The target was competence protein ComGD from Carnobacteriaceae, possibly a single domain of it: MIITFLFVIGIQFQKSALQDMTCQLFFEAFQEKLLYAQHQSIVTHQDSIVTVNMKTHEVYTNLALDKSLKVPRVLSGMTHAYCFSKDTGTLKRYDTFTSYTETYTYILHVQFGRGVCYLEKIKRY

The starting nanobody, numbered sequentially along its chain: QVQLQESGGGLVQAGGSLRLSCAVSGITVEDYPMYWYRQAPGKQRELVAIIITDDDKIYADSAKGRFTISRDNTKNTVYLQMDNLKPEDTAVYYCNAPSKGRAYWGQGTQVTVSS

Folding the sequences together gives this model.
């Protein structure tokens, strides 16, 4: 009975850690896509738009060469878009992207200027 | 198959107003951010407005304060209300529903603003 209880707790802890690692890899890829879009707005002289669609779980852009990026199914949140102004690469507005799993809230902060980002992870209770 | 049909363009005097409509089939406008673009003769197509949700919208600097993007989810239609129009707003206006691997465009509607 005690061994079975500890085994179940261990399985739940491993599941949570795997979900968190999957989400962090996604946010790394998403930040790379934001930086690419920012650069493209400067060199192509067109606004670049990156959409994270939380209803379809896909990230897509208005860029000519756009590699597929899928949002992990375990992430919940609202659909969001980033628009980088042509020539300057500045965001048209400041915004954060908040998403969450059963265990964590993930807040992606996009810093003023060249689209430098950092991910804040907050444990949920 | 996704189809978009713009309407509501025309000739209007400076300071006037027009309401553009984009009837959409093949996708549900509530599930996708929707876009208005415009293209003046000899210029690149430029973004005018994005509707992400009814309460989350982004406008180009040239459109802020004068244009309003909206949608009617029951009619699967996106709108662009254009007020205080200026001659530099003269262009073909397009609605757009970009998705992975394919952007969907309508045929456009001409807006001409006379001085």

All the structures and effects that follow were predicted by computer, and none was confirmed by experiment.

The first round made the edit Y32S in CDR1, and computed binding stayed about level. The binder's Tyr32 had rested against the target's Thr56, whereas serine only grazed the target's Asn53. Meanwhile, binder Gln44 picked up a contact with target Gln46. The large ring seemed dispensable, and the starting design remained the reference.

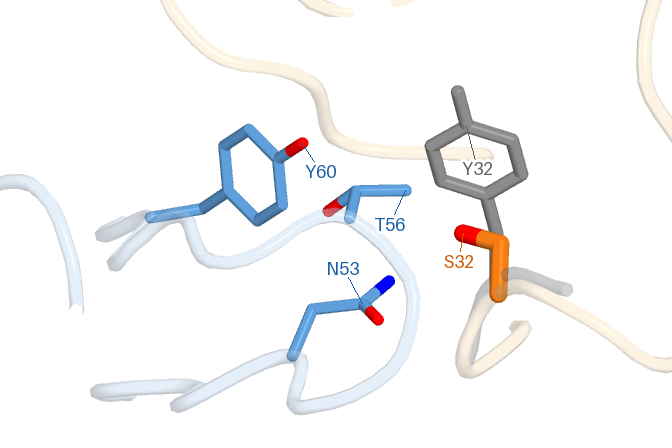
Y32S is shown with the old side chain in gray, the new one in orange, and target Asn53, Thr56 and Tyr60 in blue. Each close-up shows one of several predicted models, with close polar atoms joined by dashes; the text counts only contacts that most of the models share.

Next came P33L in CDR1 with D56W in CDR2, and computed binding fell sharply. The binder's Pro33 had sat against target Thr51 and Thr79, and its Asp56 had formed a salt bridge with target Arg93. The variant could not be placed reliably on the target. Both replacements added bulk, but either could have been responsible, and neither was kept.

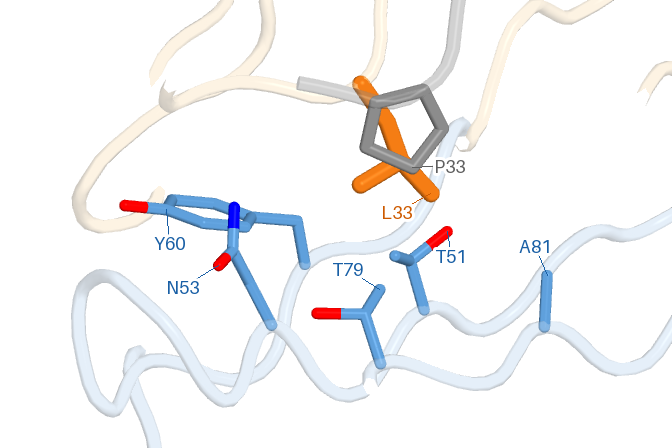
P33L is shown with target Thr51, Asn53, Tyr60, Thr79 and Ala81.

K57Q, in CDR2, left computed binding essentially unchanged. Lysine and glutamine alike only brushed the target's Arg93, so this charge probably mattered little at the edge of the interface. The reference stayed as it was.

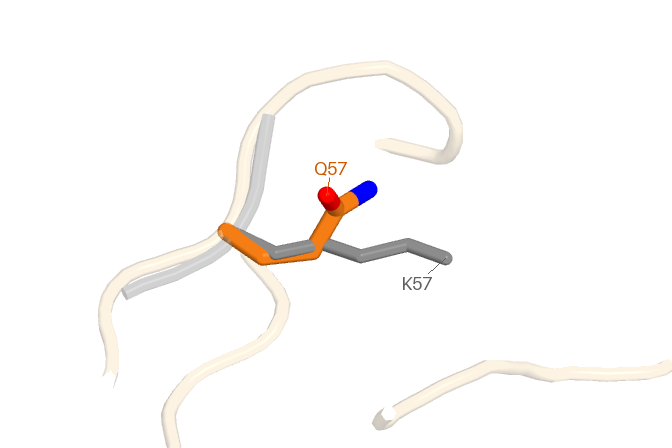
K57Q is shown, with no target residue near enough to be drawn.

With D56L in round four, computed binding went up. The binder gave up its salt bridge to target Arg93, and leucine lay against that arginine and target His80 instead. Arginine has a hydrocarbon stretch below its charged tip, which may have suited the leucine.

Other contacts moved too. Binder Pro33 left target Thr51 and Thr79 for Tyr60, and binder Tyr35 lost its hydrogen bond to target Thr51. Binder Gln44 and the backbone of binder Arg45 gained hydrogen bonds to target Gln46. The gain may therefore have come partly from a shift in seating. This design became the reference.

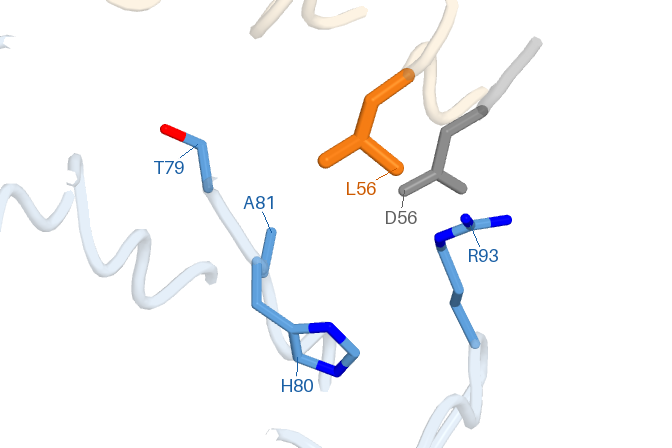
D56L is shown with target Thr79, His80, Ala81 and Arg93.

P98Y, in CDR3, raised computed binding again. Proline had touched the target's Tyr60, while tyrosine covered both Tyr60 and Thr61 and hydrogen-bonded to the Thr61 backbone. Binder Pro33 returned to target Thr51 and Thr79, and binder Tyr35 recovered its bond to Thr51. Binder Tyr32 and Pro33 let go of target Tyr60, and binder Tyr37 lost a bond to target Asn62. A broad ring plausibly fitted this stretch of strand better than proline. The reference now carried Leu56 and Tyr98.

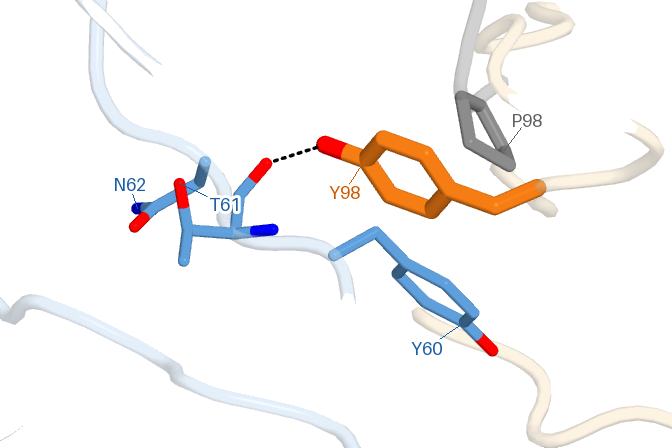
P98Y is shown with target Tyr60, Thr61 and Asn62.

Round six paired Y32S with Y35K, and computed binding dropped steeply. No dependable complex emerged. The edits removed the binder ring beside target Thr56 and the one that lay on target Ile49 while bonding to Thr51. Since Y32S had been harmless in the starting design, suspicion fell on the lysine, a charged group beside a nonpolar isoleucine. The pair was discarded.

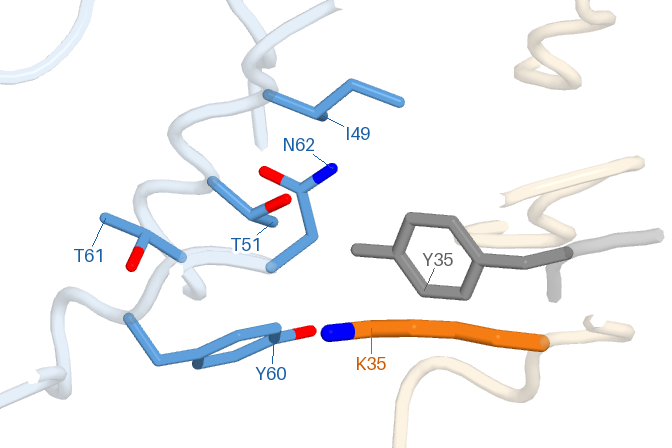
Y35K is shown with target Ile49, Thr51, Tyr60, Thr61 and Asn62.

Y98K also sent computed binding far down. The binder's lysine still touched target Tyr60 and bonded to the Thr61 backbone, but it no longer lay against Thr61, and binder Pro33 lost target Thr79. The hydrogen bond was apparently not enough, and a thin, charged chain seemed a poor substitute for a flat ring. Tyr98 stayed.

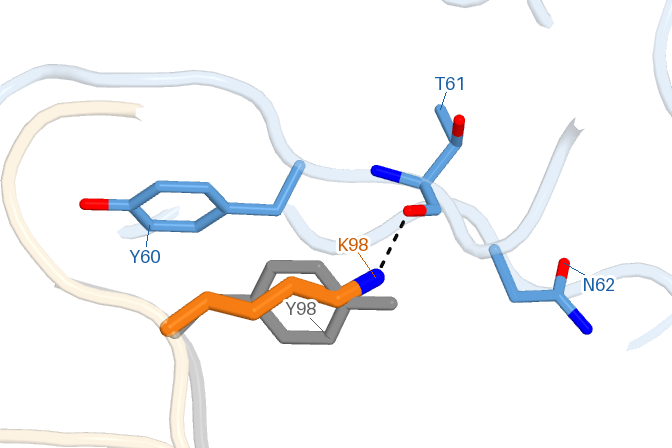
Y98K is shown with target Tyr60, Thr61 and Asn62.

When D31Y and P33R were combined in CDR1, computed binding went down heavily. The binder's Asp31 had formed a salt bridge with target Lys55 and a backbone hydrogen bond with target Asn53. Tyrosine could not supply that charge, and arginine was much longer than the proline beside target Thr51 and Thr79. The docking became too uncertain to separate these effects, and both edits were dropped.

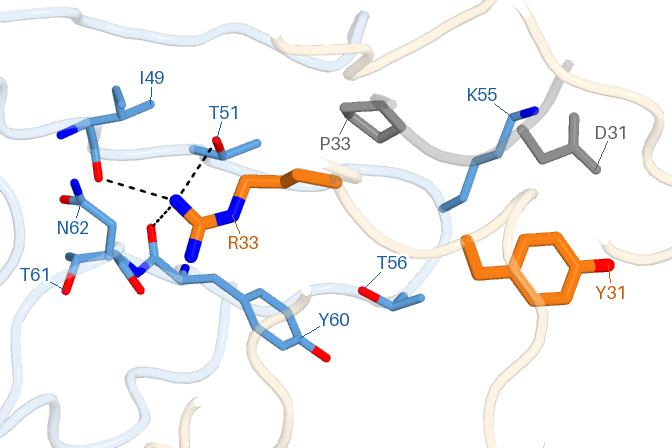
P33R and D31Y are shown with target Ile49, Thr51, Lys55, Thr56, Tyr60, Thr61 and Asn62.

In round nine, G101D in CDR3 lowered computed binding by a wide margin. Glycine had only skimmed the target's Glu58, whereas aspartate touched and hydrogen-bonded to target Ser68. But hydrogen bonds disappeared between binder Tyr98 and the target's Thr61 backbone, the binder's Lys100 backbone and target Glu58, and the binder's Arg45 backbone and target Gln46. Adding a side chain may have disturbed how the loop lay, so glycine was retained.

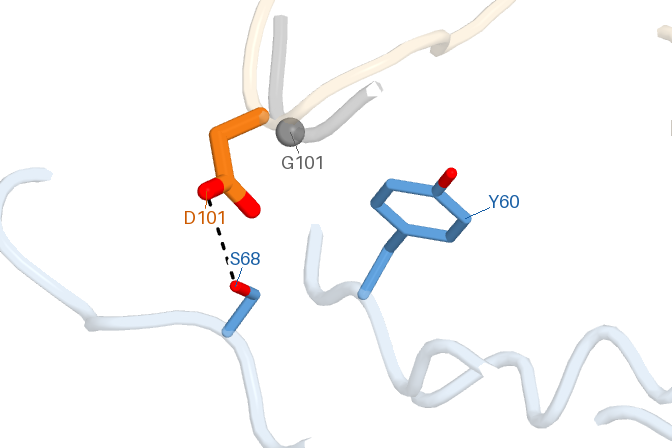
G101D is shown with target Tyr60 and Ser68.

Y32F, P33A, L56I and Y98L arrived together, and computed binding plunged. The edits reached all three binder loops, altering the residues that met target Thr56, Thr51 and Thr79, Arg93, and Tyr60 and Thr61, respectively. All the replacements were nonpolar, yet no credible arrangement was found. Losing the ring at binder position 98 may have contributed, but no edit could be singled out and none was kept.

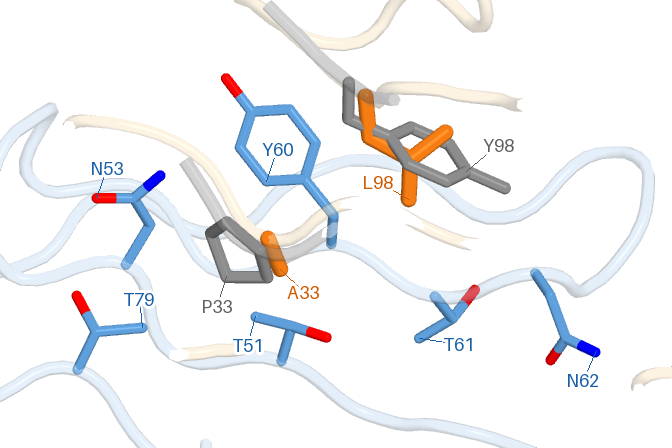
Y98L and P33A are shown with target Thr51, Asn53, Tyr60, Thr61, Asn62 and Thr79.

Y59N in CDR2 with G101Y in CDR3 brought another large fall in computed binding. The binder's Tyr59 had made only glancing contact with target Lys92, as had its Gly101 with target Glu58. Such light contacts did not explain why the variant had no reliable placement, although replacing the glycine may again have upset the loop. The reference held.

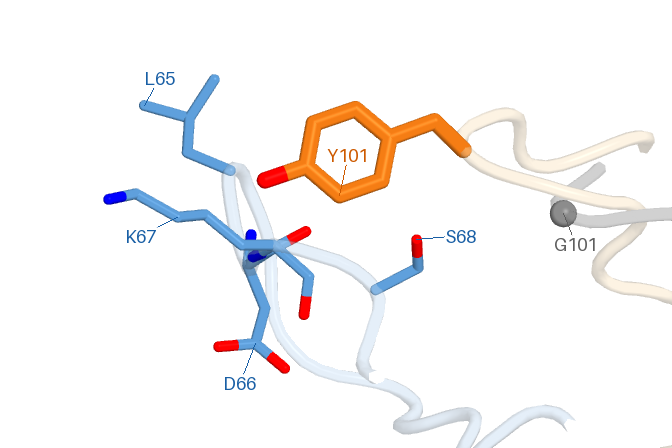
G101Y is shown with target Leu65, Asp66, Lys67 and Ser68.

Round twelve combined L56D with Y98F, and computed binding rose. The binder's aspartate restored the salt bridge to target Arg93. Phenylalanine kept the contact with target Tyr60 and Thr61 but made no hydrogen bond to the Thr61 backbone, suggesting that the ring mattered more than the bond. Neither edit could take the credit alone. Still, a design that undid the earlier, helpful D56L had come out ahead, a hint that an edit's value depended on its surroundings. The new reference carried Asp56 and Phe98.

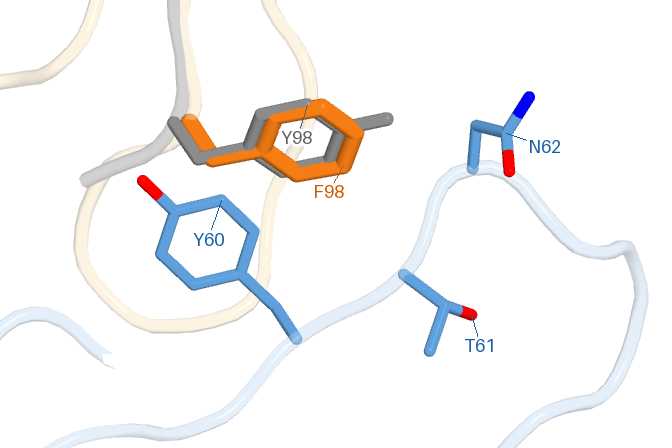
Y98F is shown with target Tyr60, Thr61 and Asn62.

With D31E, P33Y, Y35F and I58M, computed binding went down sharply, and the complex could not be predicted with confidence. Glutamate lengthened the binder acid that paired with target Lys55, and tyrosine put a large ring in place of the proline by target Thr51 and Thr79. Phenylalanine removed the hydroxyl available to target Thr51. Methionine replaced a branched CDR2 residue lying against target Ala81, Lys92 and Arg93. Any of these could have spoiled the fit, and all were set aside.

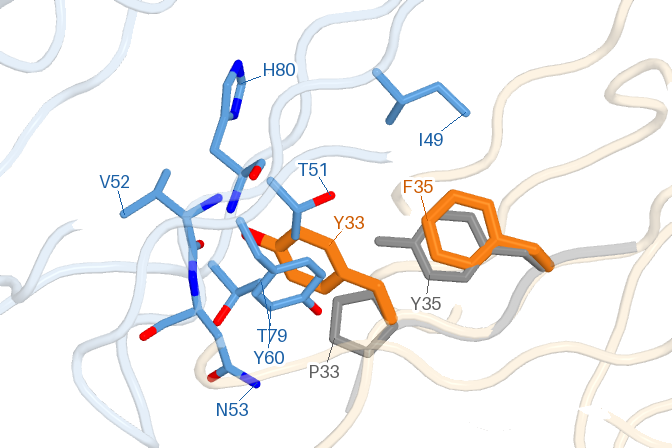
Y35F and P33Y are shown, laid onto the earlier design's pose, with target Ile49, Thr51, Val52, Asn53, Tyr60, Thr79 and His80.

E30Y with G101R lowered computed binding greatly. Binder Glu30 had scarcely reached target Lys55, and tyrosine made a backbone hydrogen bond to it. Binder Gly101 had bonded through its backbone to target Glu58. Arginine instead formed a salt bridge with target Asp66, lay against Asp66 and Ser68, and bonded to the backbones of target Val59, Asp66 and Lys67. Binder Arg45 lost its bond to target Gln46. The contacts looked attractive and did not account for the fall, so they were a poor guide on their own. Neither edit went forward.

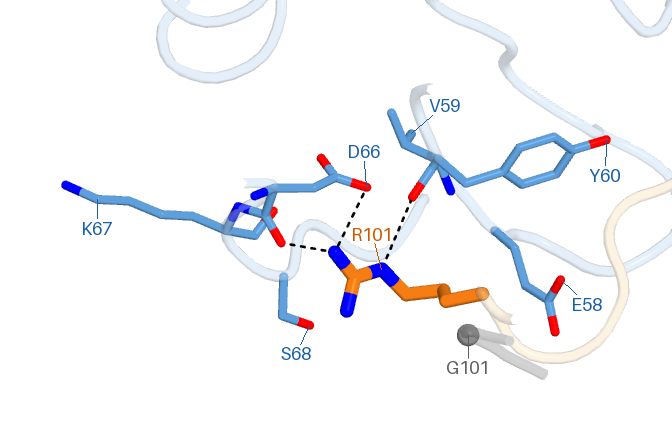
G101R is shown with target Glu58, Val59, Tyr60, Asp66, Lys67 and Ser68.

D31E returned in round fifteen alongside I58K, and computed binding fell a long way, with no trustworthy docking. The binder's Ile58 had nestled against target Ala81, Lys92 and Arg93, where a lysine might have been repelled by the positive charges. The longer acid facing target Lys55 could also have contributed. The reference was unchanged.

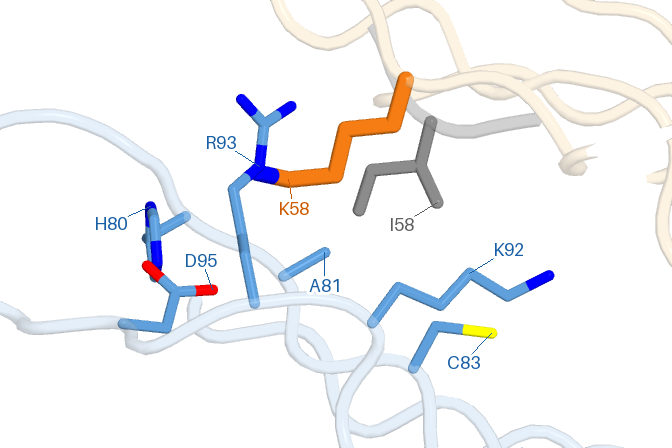
I58K is shown with target His80, Ala81, Cys83, Lys92, Arg93 and Asp95.

I50N, alone in CDR2, drove computed binding far down. Asparagine touched target Ile49 as isoleucine had, but it set a polar amide against a hydrocarbon side chain, probably a poor match. Binder Pro33 lost target Thr79 and binder Ile58 lost target Lys92. A new salt bridge from binder Asp61 to that lysine did not compensate, and Ile50 stayed.

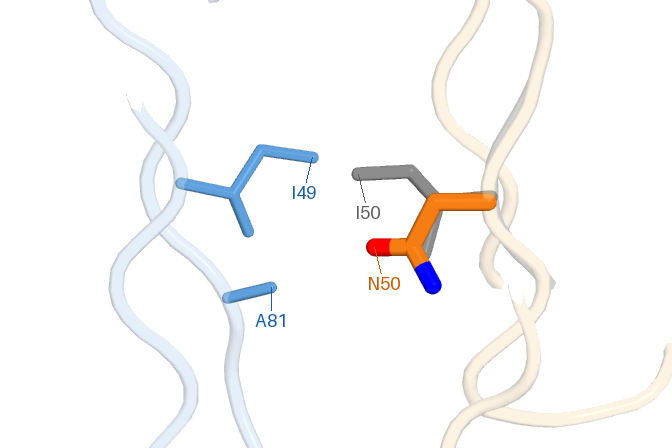
I50N is shown with target Ile49 and Ala81.

Round seventeen brought Y32H, I52V, T53D and F98Y, and computed binding went up. In CDR1, histidine kept the contact with target Thr56. In CDR2, the smaller valine held target Thr79 but no longer reached Ala81, and aspartate just brushed target Met78 where threonine had made no lasting contact. In CDR3, tyrosine regained the hydrogen bond to the target's Thr61 backbone. Binder Glu30 also gained a backbone bond to target Lys55. The improvement belonged to the set as a whole, which became the reference.

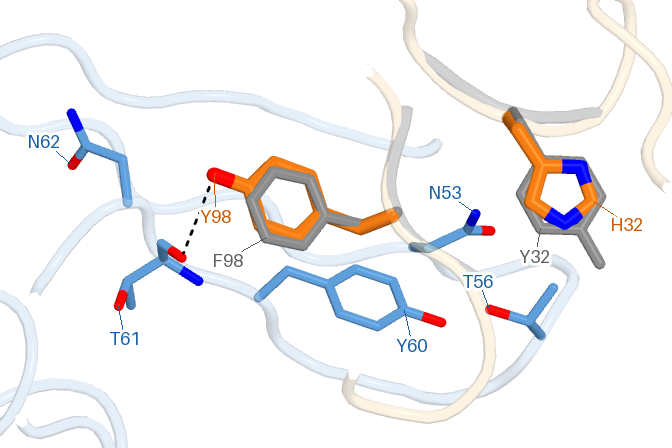
F98Y and Y32H are shown with target Asn53, Thr56, Tyr60, Thr61 and Asn62.

After Y35R, computed binding dropped steeply, and the binder had no convincing position on the target. Its Tyr35 had both lain against target Ile49 and hydrogen-bonded to target Thr51. As with the earlier lysine, a flexible, charged chain seemed ill suited to this partly nonpolar spot, and here no other edit shared the blame. Tyrosine was retained.

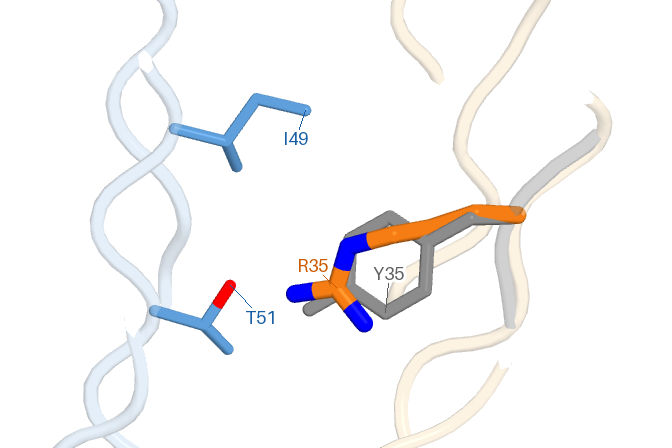
Y35R is shown, laid onto the earlier design's pose, with target Ile49 and Thr51.

Y98F, this time alone, left computed binding about where it was. Phenylalanine stayed on target Tyr60 and exchanged the Thr61 contact and hydrogen bond for contacts with target Glu58 and Ser68. Binder Tyr35 gained a hydrogen bond to target Tyr60. Either ring seemed to serve, which suggested that the restored hydroxyl had not driven the previous gain. The reference kept Tyr98.

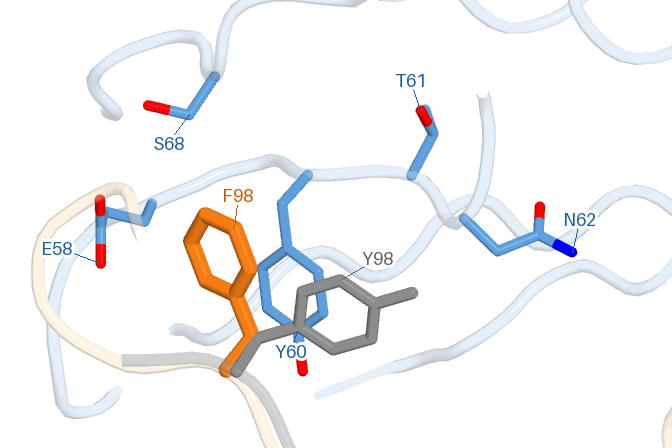
Y98F is shown with target Glu58, Tyr60, Thr61, Asn62 and Ser68.

The best design overall came from round seventeen and differed from the start by Y32H, I52V, T53D and P98Y. Its computed binding was far higher than the starting design's, and its interface was predicted with confidence.

Its sequence was: QVQLQESGGGLVQAGGSLRLSCAVSGITVEDHPMYWYRQAPGKQRELVAIIVDDDDKIYADSAKGRFTISRDNTKNTVYLQMDNLKPEDTAVYYCNAYSKGRAYWGQGTQVTVSS

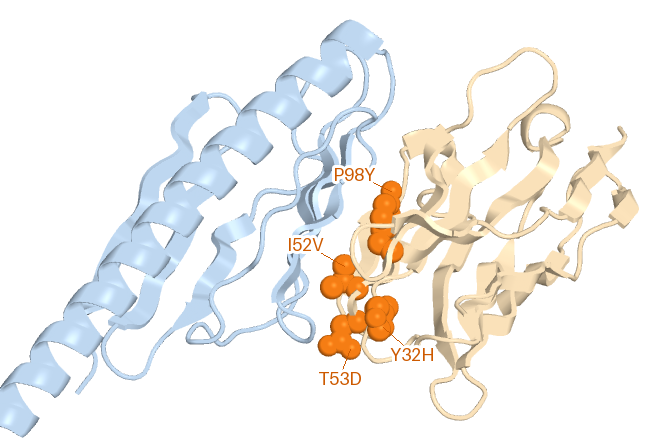
The whole final complex is shown with the target in pale blue, the binder in pale orange, and the side chains that differ from the start as orange spheres.

For this target, the predictions favored an aromatic ring, tyrosine or phenylalanine, at binder position 98 against target Tyr60. They favored nonpolar cover for target Ile49, supplied by binder Ile50, Leu47 and Tyr35, with that tyrosine also bonding to target Thr51. At binder position 101, near target Glu58, they preferred glycine.

The best design also kept binder Pro33 against target Thr51 and Thr79, binder Asp31 paired with target Lys55, and binder Ile58 against target Ala81, Cys83, Lys92 and Arg93. Every variant that changed these fared badly, though always with other edits present. Binder position 56 could meet target Arg93 with aspartate or leucine, depending on context, and positions 32 and 57 tolerated change.

The predictions argued against a positive charge at binder positions 35 or 98, a polar replacement for binder Ile50, and a side chain at binder position 101, even one that offered new hydrogen bonds.